Biochemist: The target is a diguanylate cyclase domain-containing protein from an unclassified Escherichia, possibly just one domain of it. Its sequence is: MVFFNTHFFSKNMPRSFSVYEKRNTNITMISCKICNLDALYVNKGVAAGDNAVKNIANVLISNASQMDTIIRIRENIFVMLMPFSSTTALQIQHRQIKSSIVHTIKAMDMILDVDVSYQVINLSKITLEQAISNLISKYH

The starting design is a 65-residue minibinder: MKDFEIYYVAYGYKIKFIDDKTVKVIDKNGNEYRYTFEEQKKILEENFDPFMLLVFEFAVKFYLK

Structure prediction before any mutation:
């Protein structure tokens, strides 16, 4: 088994384990839904749908900080979890992700309908499971 | 549930859920491994930061629901 060197992580990141514990009660969640993915598969084929998914995933990866985690929770829904964010950094990152998605869609030979939202989750009040279940039920 | 996966950005570490007991892991170098949920939980506890474990524990519960 090959693991990344956690010593590198400790040396190159702030001394933040106490910050980890404090921030574990609040995390920020950005969600990204490709609303017309089914239609894209039907009208443009599998390669086009897979390319749309790949391009949206790459936007999220390109805008993620090192401590972020990206989860694909449905074929057309991604969630990015950010445990180390200031309010200002969140607004900038949210706007950068939206702008990057618009730019990516414009460069593609297809029409994508992508919904981007963000919220702050207080893990002392609800579980991560509850927060994501609520997100999914909002999308119907 | 198809296409359920986690990507830990700092580590280039991807976890794909393949059935109700196991995951497939792809590390930064592209090496693939298969672990039970308990094995993966232990690996995350011993070798990675606590947030990664928290996300994995959520993911198991959510996936099995």
């Amino acid at each position: 088994m090959v693991f990344f060197n956690t010593h590198f992580f400790s040396k190159n990141m702030p001394r933040s384990f106490s910050v980890y514990e404090k921030r574990n009660t609040n995390i920020t969640m950005i969600s990204c839904k490709i609303c017309n993915l089914d239609a894209l598969y039907v009208n443009k084929g599998v390669a086009a749908g897979d390319n749309a998914v790949k391009n949206i995933a790459n936007v999220l990866i390109s805008n993620a900080s090192q401590m972020d985690t990206i989860i694909r929770i449905r074929e057309n829904i991604f969630v990015m979890l950010m445990p180390f964010s200031s309010t200002t950094a969140l607004q900038i990152q949210h706007r950068q992700i939206k702008s990057s998605i618009v730019h990516t869609i414009k460069a593609m030979d297809m029409i994508l309908d992508v919904d981007v939202s963000y919220q702050v989750i207080n893990l002392s009040k609800i579980t991560l499971e509850q927060a994501i279940s609520n997100l999914i039920s909002k999308y119907h | 549930m198809k296409d359920f996966e986690i990507y830990y950005v700092a580590y280039g570490y991807k976890i794909k859920f393949i059935d109700d007991k196991t995951v497939k892991v792809i590390d930064k170098n592209g090496n693939e491994y298969r672990y039970t949920f308990e094995e993966q939980k232990k690996i995350l506890e011993e070798n990675f930061d606590p947030f990664m474990l928290l996300v994995f524990e959520f993911a198991v519960k959510f996936y099995l629901k």

How does it sit on the target?

Structural biologist: Every structure and outcome here is a computational prediction, with no experiment behind it. The binder's first strand and the following loop form backbone hydrogen bonds with target Gln66, Asp68, Ile70 and Arg72. Alongside, its second helix lays Phe51, Val55, Phe58 and Phe62 across a largely hydrophobic target surface that includes Ile71, Leu81, Leu128 and Ile132.

Biochemist: Lys65, at the binder's C-terminus, grazes target Glu129 and Ser133. What does K65A do?

Structural biologist: Predicted binding is about the same, so the starting sequence remains the working design. Alanine makes no lasting contact, which suggests that the lysine contributes little.

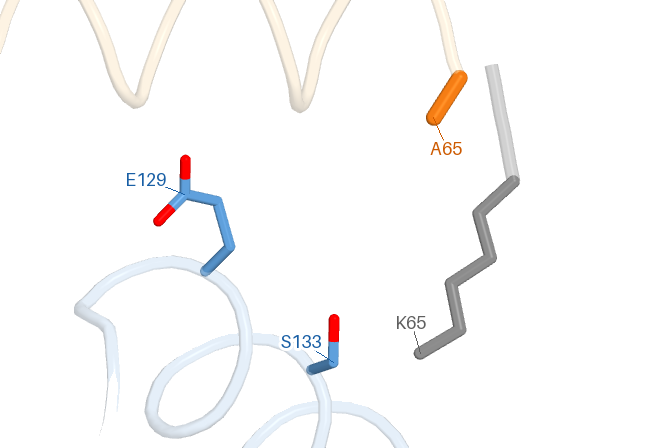
K65A beside target Glu129 and Ser133, with the old side chain gray, the new one orange and target residues blue. The close-ups each come from a single predicted structure, whose polar contacts are dashed; the text follows the consensus of the predictions, so the two can differ.

Biochemist: And I43L? Ile43, in the binder's first helix, has no stable contact with the target.

Structural biologist: The calculation has no real preference, and isoleucine stays. Leucine is similarly hydrophobic and doesn't engage the target either.

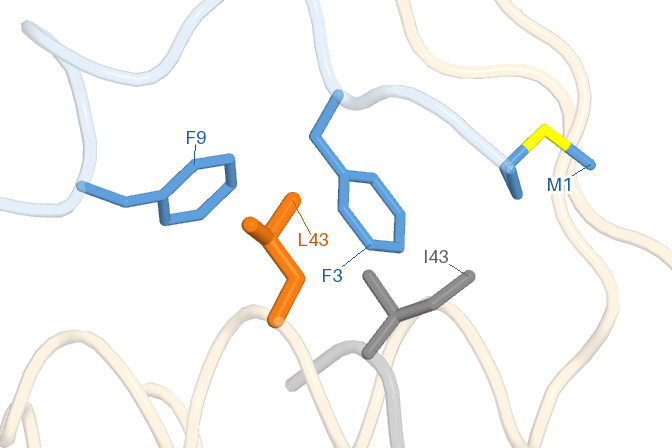
I43L with target Met1, Phe3 and Phe9.

Biochemist: Back at the lysine that skims target Glu129 and Ser133, what about K65N?

Structural biologist: Computed binding hardly moves, so the mutation isn't kept. Asparagine, like alanine, finds no steady partner, and the positive charge seems dispensable.

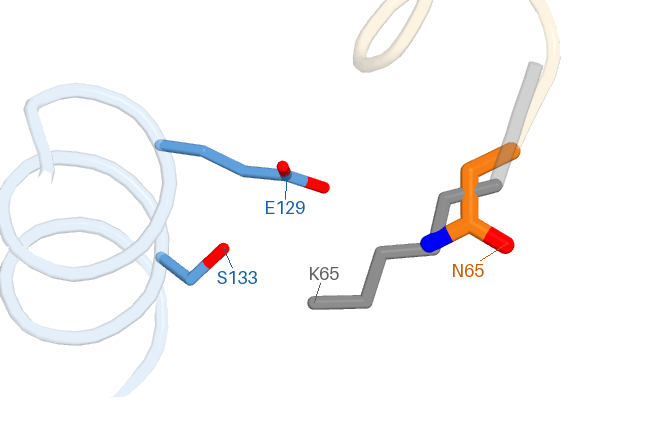
K65N with target Glu129 and Ser133.

Biochemist: Next is I6H+K28M+D49M. Binder Ile6, on the strand, brushes target Thr69, Ile70 and Ile71. In the binder's loops, Lys28 has no regular partner and Asp49 just reaches target Met67.

Structural biologist: That variant is disfavored by the calculation and dropped. It has no reliable placement on the target, so I can't describe new contacts or single out one mutation as the cause.

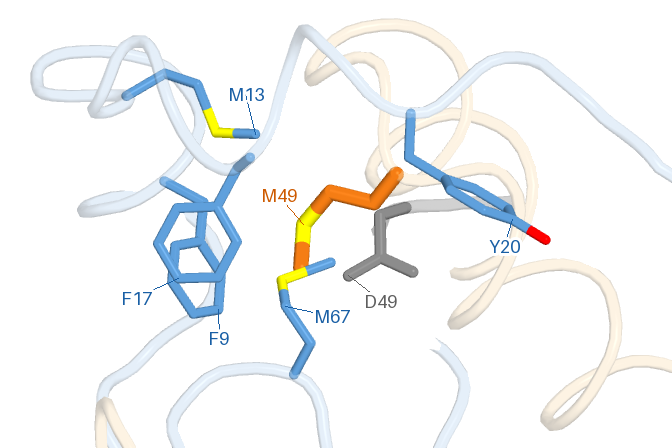
D49M with target Phe9, Met13, Phe17, Tyr20 and Met67.

Biochemist: What about V9D+F62I+K65N? Binder Val9, just past the strand, nestles among target Ala64, Gln66, Asp68 and Ile70. Binder Phe62 rests against target Ile132 and Ile136, and Lys65 is that loosely engaged terminus.

Structural biologist: Predicted binding is far weaker, with no trustworthy pose, and the working design stands. Putting a carboxylate into a snug site beside target Asp68 could be costly, as could losing the aromatic ring, but this variant doesn't separate them.

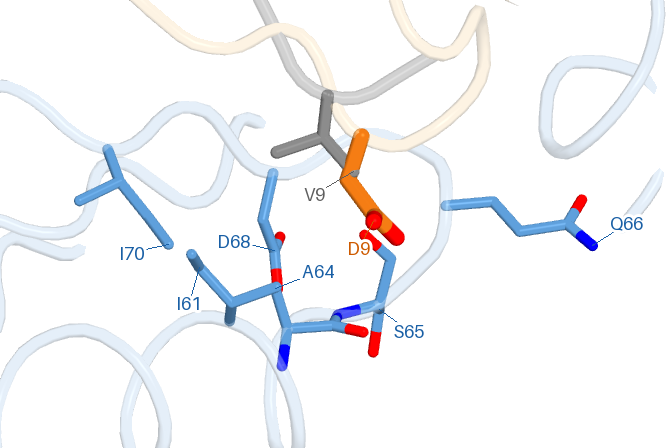
V9D with target Ile61, Ala64, Ser65, Gln66, Asp68 and Ile70.

Biochemist: Pro50, at the start of the binder's second helix, makes no consistent target contact. How does P50A fare?

Structural biologist: Computed binding goes up, and P50A enters the working design. Alanine settles against target Phe17 and Glu21. Removing proline's rigid ring may let this end of the helix fit more closely.

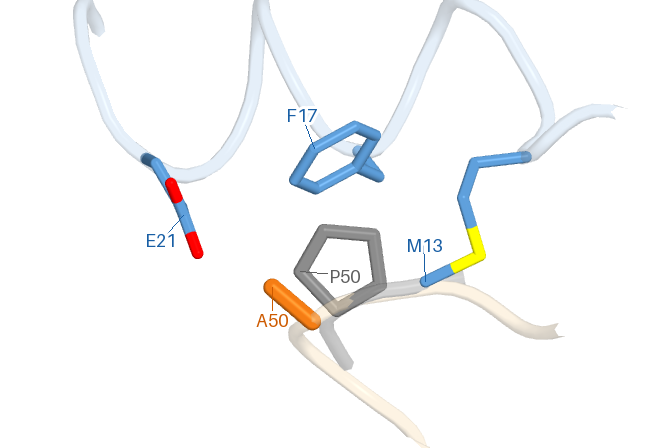
P50A with target Met13, Phe17 and Glu21.

Biochemist: Then A10F+N47D+F58S? Binder Ala10, in the loop, touches target Gln66 and hydrogen-bonds to its backbone. Asn47, in the first helix, has no steady contact, while Phe58 lies against target Ile71, Leu128, Glu129 and Ile132.

Structural biologist: It is heavily disfavored by the calculation and is discarded. No dependable pose emerges. A small, polar serine would plausibly leave that hydrophobic patch uncovered, though the other mutations may share the blame.

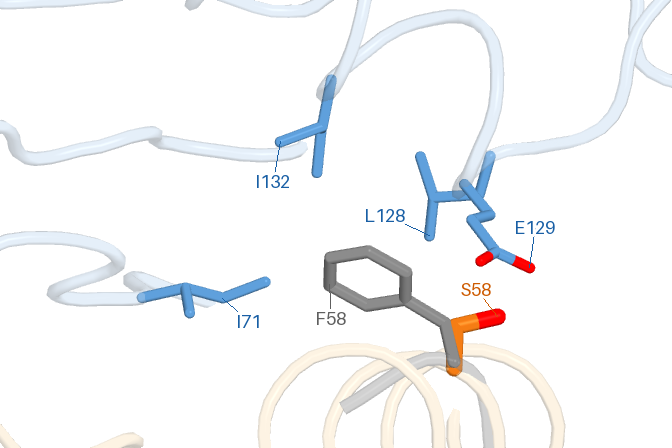
F58S laid onto the earlier design's pose, with target Ile71, Leu128, Glu129 and Ile132.

Biochemist: Binder Ala50 now touches target Phe17 and Glu21. What happens with A50I?

Structural biologist: Predicted binding is weaker, so alanine stays. Isoleucine keeps target Phe17 but trades Glu21 for Tyr20. Since alanine outdoes both proline and isoleucine, the site probably suits a small residue that sits comfortably in a helix.

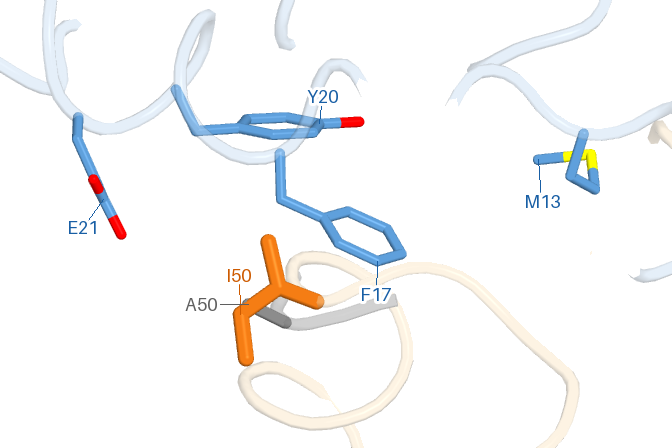
A50I with target Met13, Phe17, Tyr20 and Glu21.

Biochemist: One helical turn along, binder Leu54 leans on target Leu128. What does L54F give?

Structural biologist: It is favored by the calculation and carried forward. The ring keeps target Leu128 and also reaches Phe17, Tyr20, Glu21, Ile27 and Leu123, apparently filling a hollow that leucine only borders. Elsewhere, binder Lys61 takes over from Lys65 in a salt bridge with target Glu129, and binder Val55 loses touch with target Leu81.

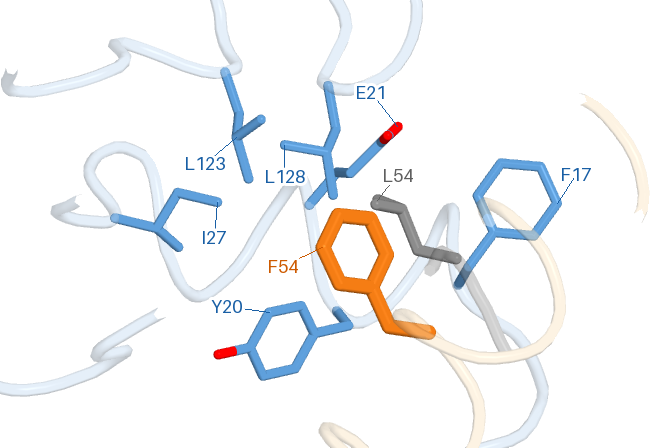
L54F with target Phe17, Tyr20, Glu21, Ile27, Leu123 and Leu128.

Biochemist: On the binder's strand, Ile6 now sits against target Ile71. And I6L?

Structural biologist: Computed binding is roughly level, and isoleucine is retained. Leucine meets the same residue. The pose shifts, with binder Phe51 and Phe54 leaving target Tyr20, while binder Phe4 gains target Ile71 and Val55 regains target Leu81. Those changes may cancel out.

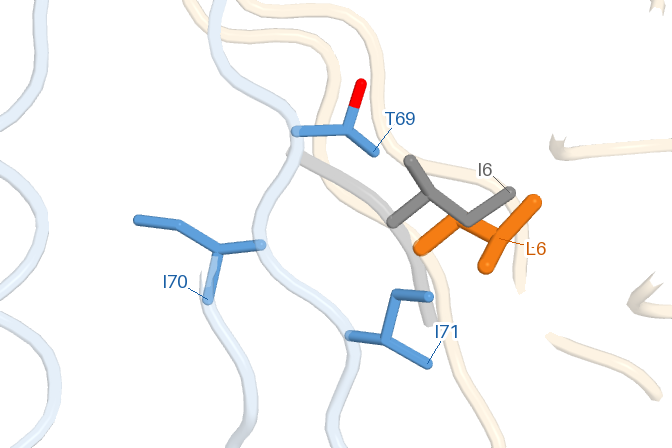
I6L with target Thr69, Ile70 and Ile71.

Biochemist: How about D49A? That binder loop aspartate makes glancing contact with target Met67.

Structural biologist: Computed binding goes down sharply, so Asp49 stays. The variant can't be placed with confidence, and the faint original contact doesn't explain the loss. Aspartate just before a helix often caps it by accepting backbone hydrogen bonds. That role is a guess here, but it would also fit the earlier variant containing D49M.

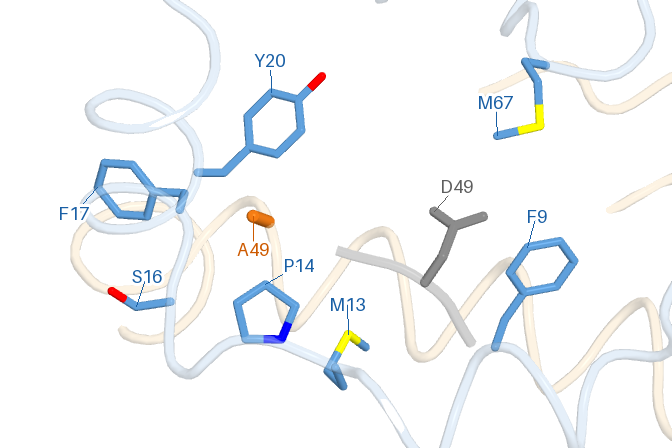
D49A laid onto the earlier design's pose, with target Phe9, Met13, Pro14, Ser16, Phe17, Tyr20 and Met67.

Biochemist: Phe62, late in the binder's second helix, covers target Ile132 and Ile136. What does F62E do?

Structural biologist: Predicted binding is essentially unchanged, and phenylalanine stays. Glutamate gives up that packing but forms a salt bridge with target Arg74, which may compensate. Other contacts shift too: binder Asp49 and Ala50 pick up target Met13 and Arg15, while binder Phe51 loses target Leu81.

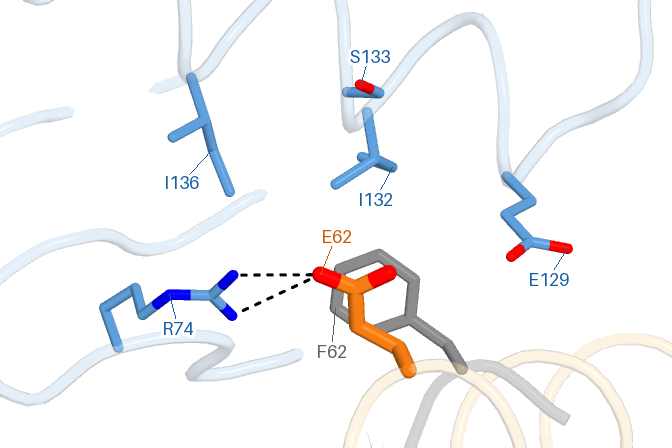
F62E with target Arg74, Glu129, Ile132, Ser133 and Ile136.

Biochemist: And F62V, replacing the same ring over those two isoleucines?

Structural biologist: This one is disfavored by the calculation and set aside. Valine touches target Glu129 and Ile132 but misses Ile136, and binder Phe51 loses target Tyr20 and Leu81. Valine probably falls short because it offers neither the ring's reach nor glutamate's charge pairing.

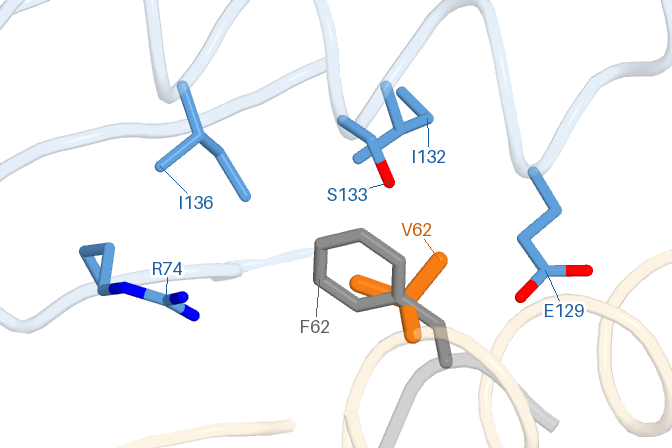
F62V with target Arg74, Glu129, Ile132, Ser133 and Ile136.

Biochemist: What about A10R, at the binder loop alanine that touches and hydrogen-bonds to target Gln66?

Structural biologist: Predicted binding is stronger, and Arg10 joins the working design. It keeps both interactions and extends to target Met67, although binder Phe51 lets go of target Leu81. No salt bridge appears, so the benefit may come from packing by arginine's long side chain.

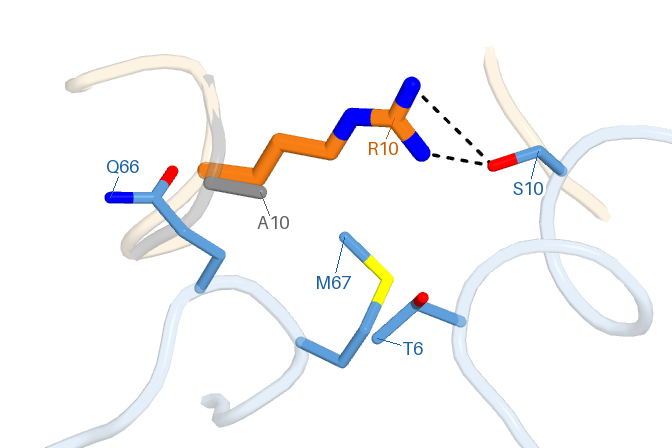
A10R with target Thr6, Ser10, Gln66 and Met67.

Biochemist: Glu5, on the binder's strand, holds target Arg72 through a backbone hydrogen bond, packing and a salt bridge. How does E5D compare?

Structural biologist: The calculation rates them about equally, so glutamate remains. The shorter aspartate keeps only the backbone bond, suggesting that strand pairing matters more here than the salt bridge.

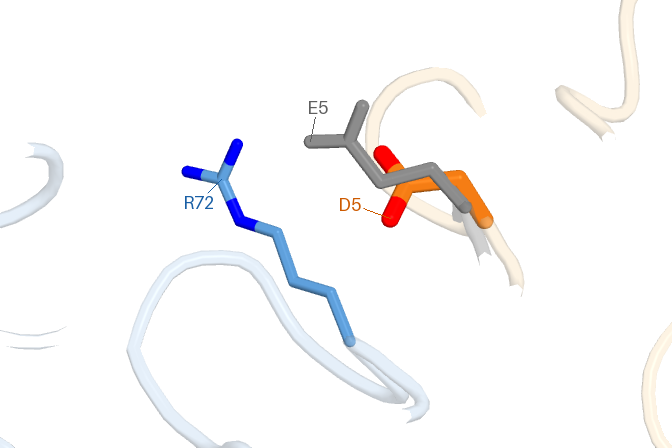
E5D with target Arg72.

Biochemist: Binder Arg10 lies along target Gln66 and Met67. What follows from R10Y?

Structural biologist: Computed binding goes down, and arginine is kept. Tyrosine preserves the interactions with target Gln66 but exchanges Met67 for Phe8, while binder Phe51 recovers target Leu81. Neither alanine nor tyrosine engages target Met67, so a long, flexible chain may follow this surface best.

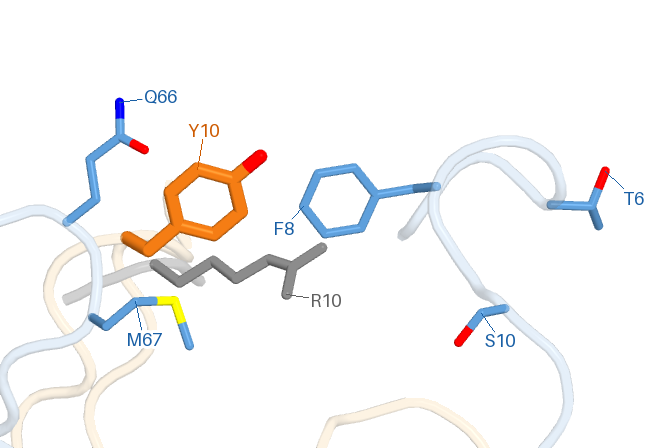
R10Y with target Thr6, Phe8, Ser10, Gln66 and Met67.

Biochemist: Next is F4I+E46T+K65Q. Phe4, on the binder's strand, contacts target Ile71 and Ile73. Glu46, in its first helix, has no stable partner, and Lys65 skims target Ser133.

Structural biologist: The combination is favored by the calculation, and all three are kept. Ile4 only brushes target Arg72 and Ile73, and Thr46 and Gln65 make no lasting contacts. However, binder Asp3 swaps packing against target Arg72 for a backbone hydrogen bond with Arg74. Binder Phe51 gains target Leu81 and Val55 gains target Thr69, while Val55 and Phe58 leave target Ile71. Longer strand pairing may explain the gain, but no single mutation can take the credit.

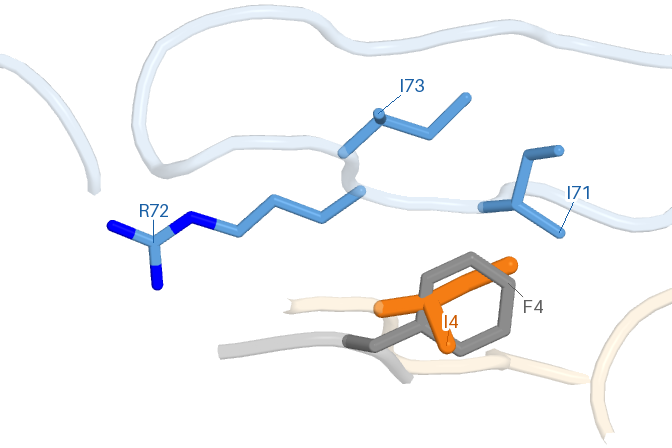
F4I with target Ile71, Arg72 and Ile73.

Biochemist: Asn47, in the binder's first helix, now lightly touches target Thr6. What about N47G?

Structural biologist: Predicted binding holds about steady, so asparagine stays. Glycine grazes the same residue, implying that the side chain adds little.

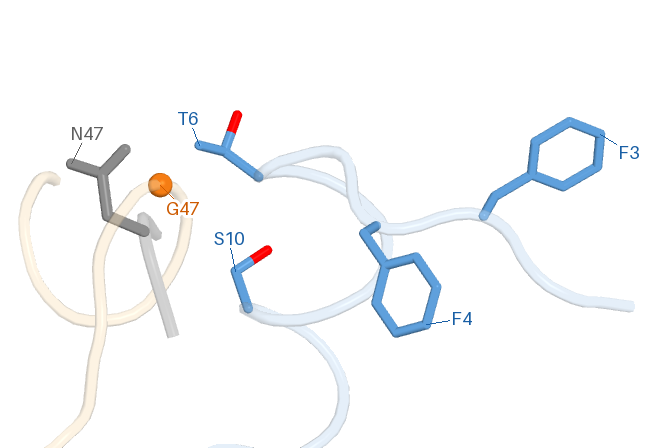
N47G with target Phe3, Phe4, Thr6 and Ser10.

Biochemist: Which design comes out best overall?

Structural biologist: The one carrying F4I+A10R+E46T+P50A+L54F+K65Q. Its predicted binding is far stronger than the starting design's, and its interface is modelled with confidence. Its sequence is: MKDIEIYYVRYGYKIKFIDDKTVKVIDKNGNEYRYTFEEQKKILETNFDAFMLFVFEFAVKFYLQ

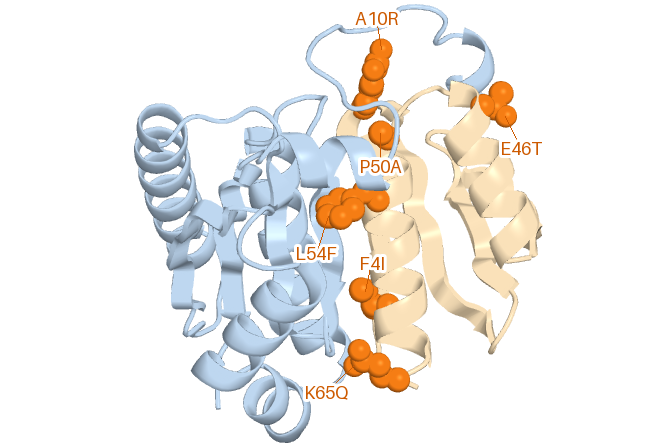
The final complex, with the target pale blue, the binder pale orange and side chains that differ from the start as orange spheres.

Biochemist: So what does this target want from a binder?

Structural biologist: The predictions favor backbone pairing along target Gln66 to Arg74, through binder positions 3, 5, 7, 9 and 10. Binder Tyr7 and Val9 supply hydrophobic packing around target Ile70, and a long, flexible arginine at 10 reaches target Met67.

They also favor a helix with an aromatic face. In the final design, binder Phe51 covers target Tyr20, Ile27, Leu81 and Pro83, Phe54 meets target Leu123 and Leu128, and Phe58 spans target Leu128, Glu129 and Ile132. Binder Val55 adds nonpolar packing, and Lys61 pairs with target Glu129. The binder does best with aspartate at 49 and a small alanine at 50, while 62 accepts phenylalanine or a salt-bridging glutamate.

The calculations argue against replacing binder Asp49, and against isoleucine at 50, valine at 62 or tyrosine at 10. Polar residues at 9 and 58 also look risky, although that evidence comes only from combined mutations.